Rhodanese domain and nanobody: questions on a modelled interface

The target is a rhodanese domain-containing protein from Hyphomonadaceae, and the binder is a nanobody, a single antibody domain that makes most of its contacts through three loops, CDR1 to CDR3. Every structure and every verdict on binding below is calculated; nothing here has been measured. Residues are numbered sequentially along each chain as shown.

Target sequence: MGLFDKLFGGSSRPAIPQIDPADANDRVRKKQLILVDVRTESEWESGIPKGAHTVTLGDPRMVDTIYGFMKEDASAPVAVICRSGMRSGRAAKLLAGAGFTDVSNVRGGMMAWTAANLPVKQYRK

Starting nanobody sequence: QVQLVESGGALVQPGGSLRLSCAASGFTLSQYLTRWYRQAPGKEREWVAGMFAIGGRTSYEDSVKGRFTISRDDARNTVYLQMNSLKPEDTAVYYCNVMALEDYWGQGTQVTVSS

Computed backbone of the complex, before any changes:
Amino acid sequence: MGLFDKLFGGSSRPAIPQIDPADANDRVRKKQLILVDVRTESEWESGIPKGAHTVTLGDPRMVDTIYGFMKEDASAPVAVICRSGMRSGRAAKLLAGAGFTDVSNVRGGMMAWTAANLPVKQYRK
Amino acid sequence: QVQLVESGGALVQPGGSLRLSCAASGFTLSQYLTRWYRQAPGKEREWVAGMFAIGGRTSYEDSVKGRFTISRDDARNTVYLQMNSLKPEDTAVYYCNVMALEDYWGQGTQVTVSS
């Protein structure tokens, strides 16, 4: 029984893989991973991961917006990041339940990203 | 405040059809896995059909495949269950479910298939 069969008829929620910030950055740079920053707009004003897309956790169109970033390919690898990993862990579970098949959470969030001196860019509205 | 309200349950003869509706308020239904469950008297609640938010993927319990169809109207924030070729065994209370951070449930709508 595959993951999505369990979501339809079973009671289990999937465990979300964690990905280290450096690995996520490397895969984003190689265009092998879509990275989404799910913090608030005010938090983005201090910088977002280089190559990341933005949509706030709780946006009523979050799932459709992320699907668009992935060019409507639900199987494409996507990772979500927030400040510490807690909000993005919740976002990842929602994405998996929505039908995305390859969802990861960035371990330690922007705190870990910044501590590893990984590249950031300016958020533009 | 999240609310799910089922409607459309009725008494129908075997071979008949019904369309159930589940109207959602307080959130955007199209962003979540939606499912239909049913519970017959004296039995546990069982899954019937489901629809992912993206990709148009649906799945059905074996006994309803080819007879039941789940669909969604995003403009009305409503998910449907079209039930054709109804059998007495389909008699149950039907429940709408949305899988968000936690599961949300409606109060149910009664379907009775009898001569």
């Amino acid at each position: 029984m595959g993951l999505f069969d369990k979501l339809f008829g079973g009671s289990s929620r999937p465990a979300i893989p964690q990905i280290d910030p450096a690995d996520a950055n490397d895969r984003v740079r190689k265009k092998q991973l879509i990275l989404v920053d799910v913090r608030t707009e005010s938090e983005w004003e201090s910088g977002i991961p280089k190559g990341a897309h933005t949509v706030t956790l709780g946006d009523p169109r979050m799932v459709d917006t992320i699907y668009g970033f992935m060019k409507e390919d639900a199987s494409a690898p996507v990772a979500v990041i927030c400040r510490s990993g807690m909000r993005s862990g919740r976002a990842a579970k929602l994405l998996a339940g929505a039908g995305f098949t390859d969802v990861s959470n960035v371990r330690g969030g922007m705190m870990a990203w910044t501590a590893a001196n990984l590249p950031v860019k300016q958020y533009r509205k | 405040q999240v609310q799910l309200v089922e409607s459309g349950g009725a008494l129908v003869q075997p071979g008949g059809s019904l369309r159930l509706s589940c109207a959602a308020s307080g959130f955007t239904l199209s962003q979540y896995l939606t499912r239909w469950y049913r519970q017959a008297p004296g039995k546990e609640r069982e899954w019937v059909a489901g629809m992912f938010a993206i990709g148009g993927r649906t799945s059905y319990e074996d006994s309803v495949k080819g007879r039941f169809t789940i669909s969604r109207d995003d403009a009305r924030n409503t998910v449907y269950l079209q039930m054709n070729s109804l059998k007495p065994e389909d008699t149950a209370v039907y429940y709408c479910n949305v899988m968000a951070l936690e599961d949300y449930w409606g109060q149910g709508t009664q379907v009775t298939v009898s001569s």

How does the starting design sit? All three loops touch the target. In CDR1, the binder's Q31 packs on target P60, R61, V63 and D64 and hydrogen-bonds to D64, while L33 packs on L7 and F8. In CDR2, F52, A53 and I54 lie along target residues 97 to 100, with I54 also reaching Y67 and A74. In CDR3, M99, A100 and D103 meet target R13, and L101 packs on R90 and L94. The design to beat at any moment is called the template, and at first it is this one. A candidate replaces it only if it is predicted to bind better.

Is the L101→S candidate, a change in CDR3, a stronger binder? No, it is predicted to be far weaker, and the template stays. In the template, L101 packs on target R90 and L94. The model finds no reliable placement for S101, so its new contacts can't be read. A likely reason is that serine is too small and polar to replace leucine's greasy contact.

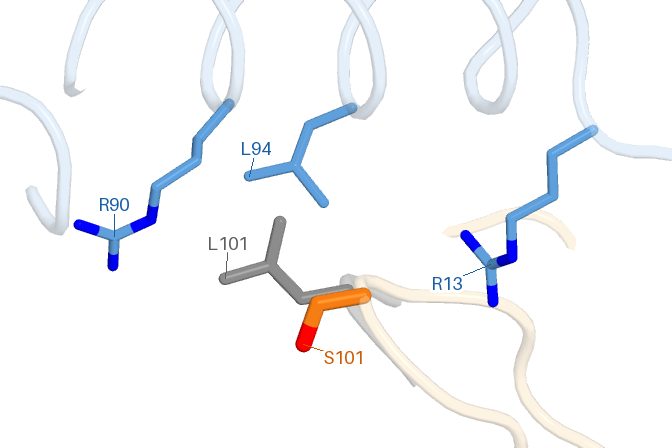
Close-up of L101→S laid onto the earlier design's pose, with target residues R13, R90 and L94; the old side chain is gray, the new one orange and the target's residues blue. Here and below, any dashes link polar atoms that lie close in one sampled model; some don't hold up in repeat predictions, and the text doesn't count them.

What is the net effect on binding when the template is altered at CDR2 to give the G55→W candidate? A large net loss, by prediction, so the template is kept. G55 makes only slight contact with target Y67. The tryptophan version has no dependable pose. Glycine has no side chain and tryptophan has the largest, so the bulk probably doesn't fit here.

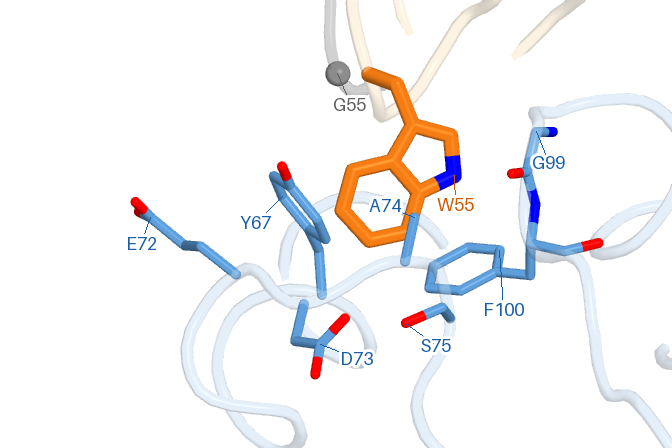
Close-up of G55→W laid onto the earlier design's pose, with target residues Y67, E72, D73, A74, S75, G99 and F100.

I need a binder at least as good as the template. Does D103→S, in CDR3, clear that bar? Yes, it is predicted to match it, though with no gain the template stays. D103 forms a salt bridge with target R13, and S103 has no lasting contact with the target. Serine carries no charge, so the salt bridge goes, yet the prediction hardly moves. That suggests this charge pair adds little here.

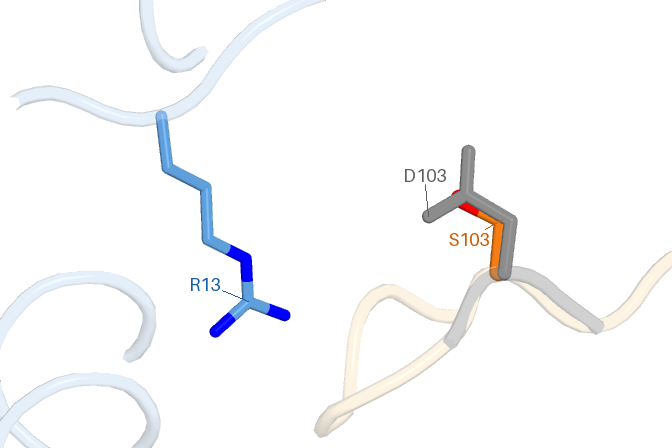
Close-up of D103→S with target residue R13.

Explain how M99→E, also in CDR3, changes binding to the target. It leaves predicted binding about as it was, and the template isn't replaced. M99 packs on target L7 and R13; E99 gives that up for a salt bridge with R13. Glutamate's negative charge suits the positive arginine, and this perhaps offsets the lost packing.

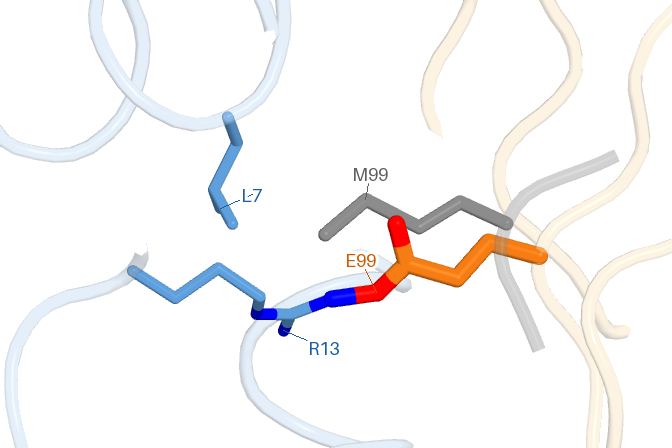
Close-up of M99→E with target residues L7 and R13.

Is the A53→S candidate, changed in CDR2, a stronger binder? No, it is predicted to be weaker, and the template stays. The contacts don't explain why. S53 keeps both the backbone-to-backbone hydrogen bond with target A98 and the packing on it, and neighboring I54 even adds packing on A98. Serine is more polar than alanine, which may count against it beside another alanine.

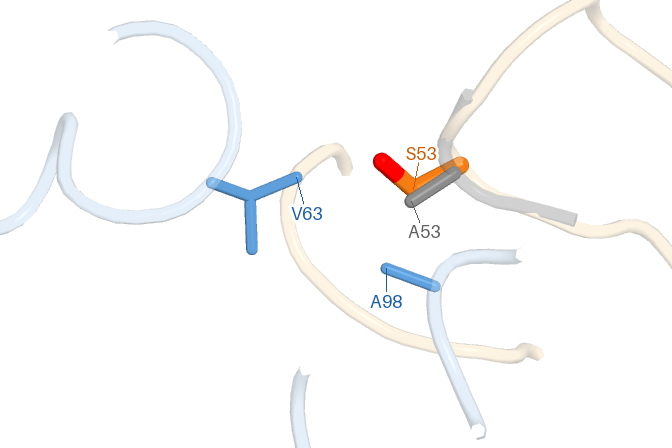
Close-up of A53→S with target residues V63 and A98.

What is the net effect on binding when the template is altered in CDR3 to give the A100→R candidate? A net gain, by prediction, so this design becomes the new template. The listed contact is the same before and after: the backbone of residue 100 hydrogen-bonds to target R13. The arginine side chain shows no steady contact of its own, so the source of the gain stays unclear.

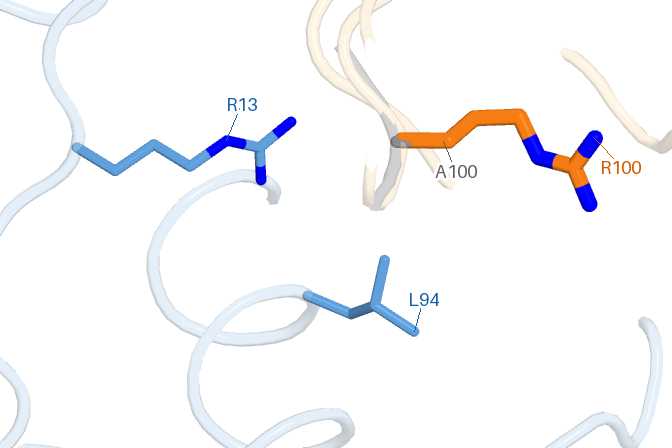
Close-up of A100→R with target residues R13 and L94.

I need a binder at least as good as the template, which now carries R100. Does T28→L, in CDR1, clear that bar? Yes, and it is predicted to surpass it, so L28 is carried forward. T28 only grazes target P60, whereas L28 packs on P60 and R61. Leucine is larger and greasier than threonine, which probably helps it cover this spot. Elsewhere, the binder's R57 gains packing on target F4.

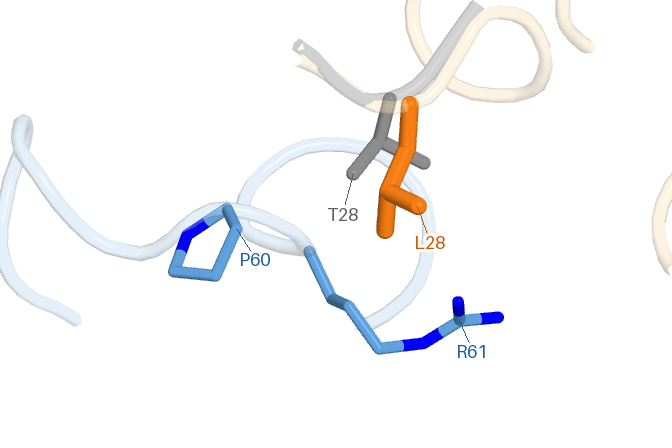
Close-up of T28→L with target residues P60 and R61.

Explain how Q31→N, in CDR1, changes binding to the target. It erodes it badly, by prediction, and the template stays. Q31 packs on target P60, R61, V63 and D64, with side-chain hydrogen bonds to D64 and to the backbone of V63 and D64. N31 keeps only one hydrogen bond, to the backbone of P60. Asparagine has the same chemical group on a shorter side chain, so reach is the likely problem. A regained salt bridge between the binder's D103 and target R13 doesn't rescue the design.

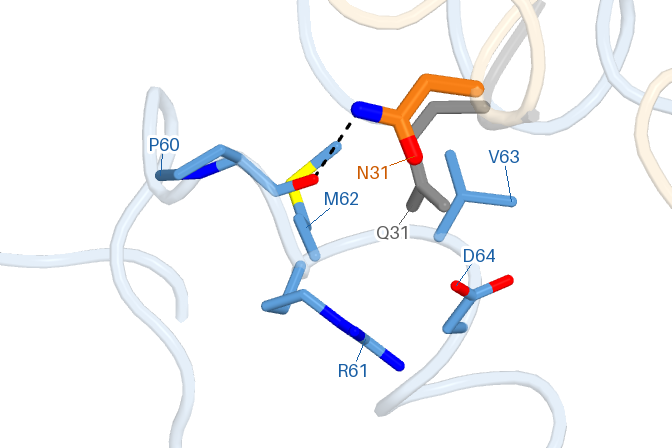
Close-up of Q31→N with target residues P60, R61, M62, V63 and D64.

Is the candidate with L28→V and Q31→W in CDR1 and A53→M in CDR2 a stronger binder? No, it is predicted to be far weaker, and the template is kept. L28 packs on target P60 and R61, Q31 holds V63 and D64, and A53 pairs with A98. None of the three replacements has a trustworthy pose. Tryptophan can't repeat all of glutamine's hydrogen bonding, which may contribute, but the three changes can't be separated.

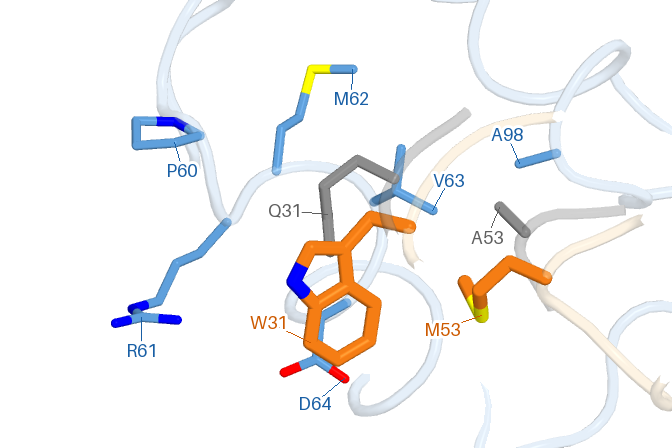
Close-up of Q31→W and A53→M with target residues P60, R61, M62, V63, D64 and A98.

What is the net effect on binding when the template is altered in CDR3 to give the M99→F candidate? A large net loss, by prediction, so M99 remains. M99 packs on target L7 and R13, but F99 keeps only R13, and the neighboring R100 loses its backbone hydrogen bond to R13. Phenylalanine is greasy too, so its rigid ring may simply suit this place less well than flexible methionine.

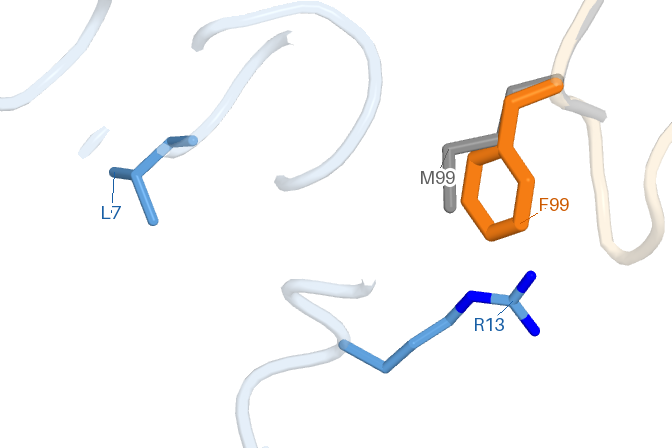
Close-up of M99→F with target residues L7 and R13.

I need a binder at least as good as the template. Does the candidate with L33→N in CDR1 and G50→R and S59→W in CDR2 clear that bar? No, it is predicted to fall far short, and the template stays. L33 and S59 both pack on target F8, L33 also touches L7, and G50 sits lightly against F8. The altered residues can't be placed with confidence. Putting polar asparagine and charged arginine near a greasy phenylalanine is a plausible fault, but no single change can be blamed.

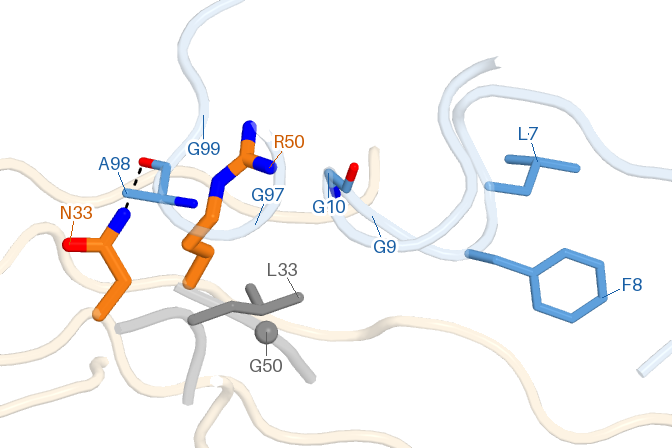
Close-up of L33→N and G50→R with target residues L7, F8, G9, G10, G97, A98 and G99.

Explain how G50→V, in CDR2, changes binding to the target. It erodes it heavily, by prediction, and the template is unchanged. V50 touches target F8 as lightly as G50 does, but its neighbors suffer: R35 and S59 lose their packing on F8, and F52 loses L7. Valine's added bulk probably disturbs them. D103 regains its salt bridge with R13, to no visible benefit.

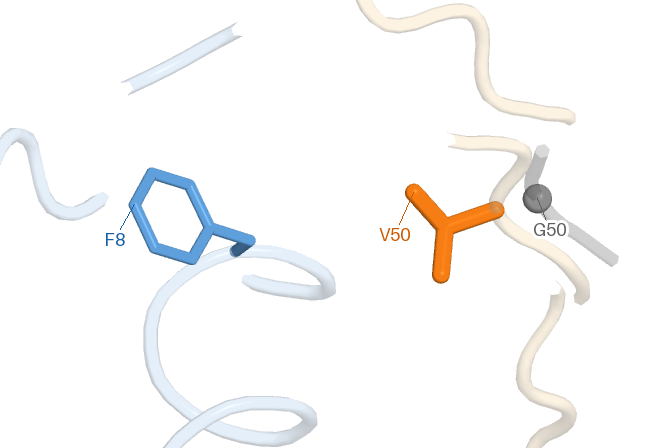
Close-up of G50→V with target residue F8.

Is the I54→T candidate, changed in CDR2, a stronger binder? No, it is predicted to be far weaker, and I54 stays in the template. I54 packs on target Y67, A74, G99 and F100. T54 keeps Y67 and F100 but loses A74 and G99. It retains the backbone pairing with A98 and adds a side-chain hydrogen bond to that residue's backbone. The extra bond seems a poor exchange for isoleucine's larger greasy surface.

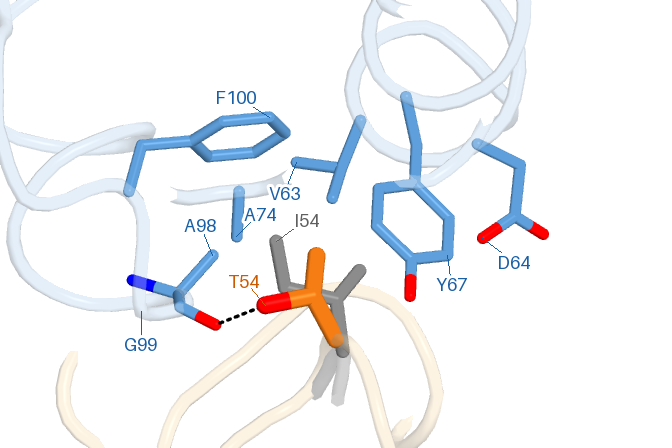
Close-up of I54→T with target residues V63, D64, Y67, A74, A98, G99 and F100.

What is the net effect on binding when the template is altered to give the candidate with L28→M and R35→V in CDR1 and A53→V in CDR2? A large net loss, by prediction, so none of these is carried forward. R35 uses its side chain to hydrogen-bond to the backbone of target L7 and also packs on F8. Valine's side chain can't form hydrogen bonds, which is one possible cause. L28 and A53 change as well, though, and the model settles on no firm pose for any of the three.

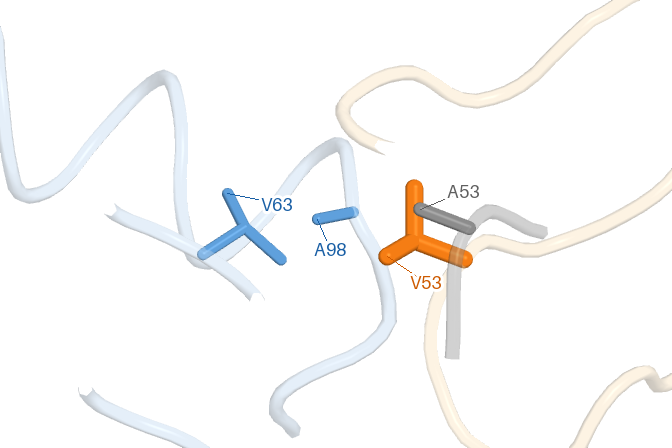
Close-up of A53→V laid onto the earlier design's pose, with target residues V63 and A98.

I need a binder at least as good as the template. Does L33→I, in CDR1, clear that bar? No, it is predicted to fall far short, and the template stays. L33 packs on target L7 and F8. I33 keeps F8 and gains G97 and A98 but loses L7, and F52 loses L7 too. Leucine and isoleucine are equally greasy and differ in shape, so shape probably matters here.

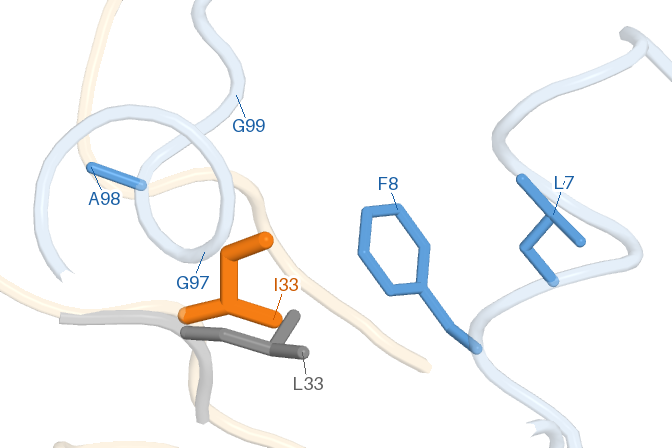
Close-up of L33→I with target residues L7, F8, G97, A98 and G99.

Explain how R35→A in CDR1, G50→S in CDR2 and R100→K in CDR3 together change binding to the target. They erode it severely, by prediction, and the template is kept. R35 hydrogen-bonds to the backbone of target L7 and packs on F8, G50 lies lightly against F8, and R100 bonds to R13 through its backbone. The new residues have no reliable pose. Alanine can't supply arginine's side-chain hydrogen bond, a likely part of the loss, but the shares can't be told apart.

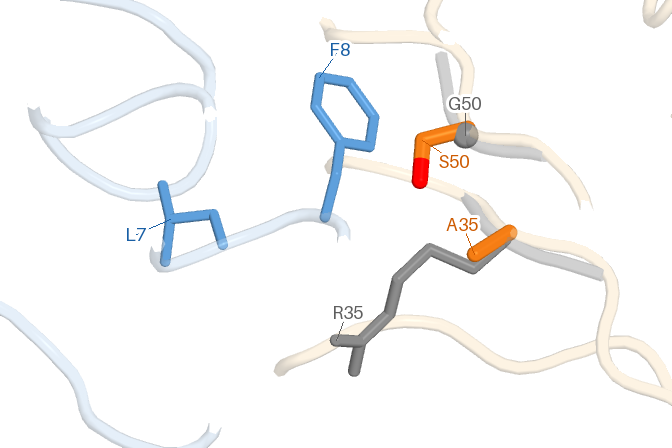
Close-up of R35→A and G50→S laid onto the earlier design's pose, with target residues L7 and F8.

Is the candidate with T58→N and S59→A in CDR2 and R100→A in CDR3 a stronger binder? Yes, it is predicted to be stronger, and it becomes the new template. N58 now lightly touches target F8, where T58 had no steady contact. A59 packs on F8 as S59 did, and A100 keeps the backbone hydrogen bond to R13. D103 also regains its salt bridge with R13. Alanine is less polar than serine, which may suit F8, but the gain belongs to the set, not to any one change.

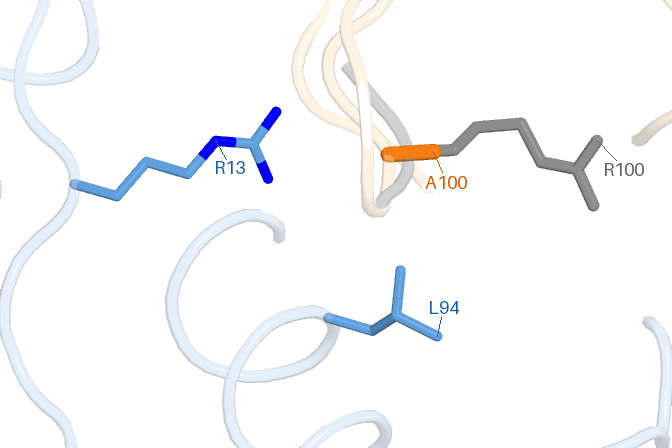
Close-up of R100→A with target residues R13 and L94.

What is the net effect on binding when the template is altered to give the candidate with Q31→L and Y32→E in CDR1 and E102→Y in CDR3? A large net loss, by prediction, so the template stands. Q31 packs on target R61, V63 and D64 and hydrogen-bonds there, Y32 packs on L94, and E102 barely meets R13. The replacements can't be placed confidently. Leucine can't make glutamine's side-chain hydrogen bonds, and glutamate sets a charge beside greasy L94. Either could hurt, and the candidate doesn't say which does.

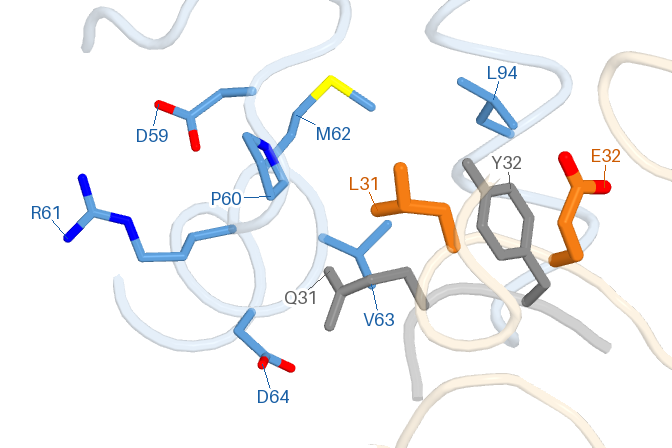
Close-up of Q31→L and Y32→E with target residues D59, P60, R61, M62, V63, D64 and L94.

Which design is best overall? It is the template just defended, which differs from the start by T28→L, T58→N and S59→A, with alanine back at position 100. It is predicted to bind far better than the starting design. Its modelled interface also shows a salt bridge between the binder's R57 and target D5.

Final nanobody sequence: QVQLVESGGALVQPGGSLRLSCAASGFLLSQYLTRWYRQAPGKEREWVAGMFAIGGRNAYEDSVKGRFTISRDDARNTVYLQMNSLKPEDTAVYYCNVMALEDYWGQGTQVTVSS

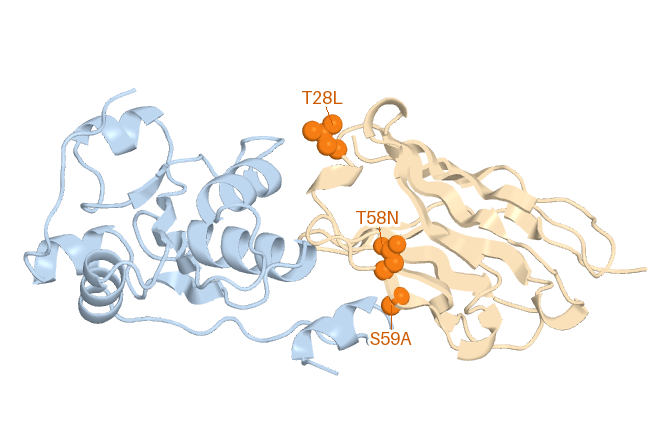
The whole final complex, with the target in pale blue, the binder in pale orange and the side chains that differ from the start as orange spheres.

What does this target want from a binder? The predictions favor greasy side chains of particular shapes: leucine at 33 against L7 and F8, isoleucine at 54 against Y67, A74, G99 and F100, and leucine at 101 against R90 and L94. Leucine at 28, over P60 and R61, beats threonine. Position 31 favors glutamine, long enough to pack and hydrogen-bond around V63 and D64; asparagine alone fails, and tryptophan and leucine fail in company. Small residues are favored at 50, 53 and 55: valine at 50 and tryptophan at 55 are costly alone, and even serine at 53 is worse than alanine. At 99, methionine and glutamate come out level, while phenylalanine does badly.

Other lessons are looser. R35 and Y32 look useful from their contacts, but they were changed only alongside other residues. Position 100 meets R13 through its backbone, and its best side chain is unsettled: arginine helped once, yet alanine returned in a better set. The salt bridge from D103 to R13 appears dispensable, since serine there made little difference and several poor candidates had the bridge. In short, the predictions favor keeping the greasy contacts and the reach of Q31, and avoiding bulk where the loop lies close to the target.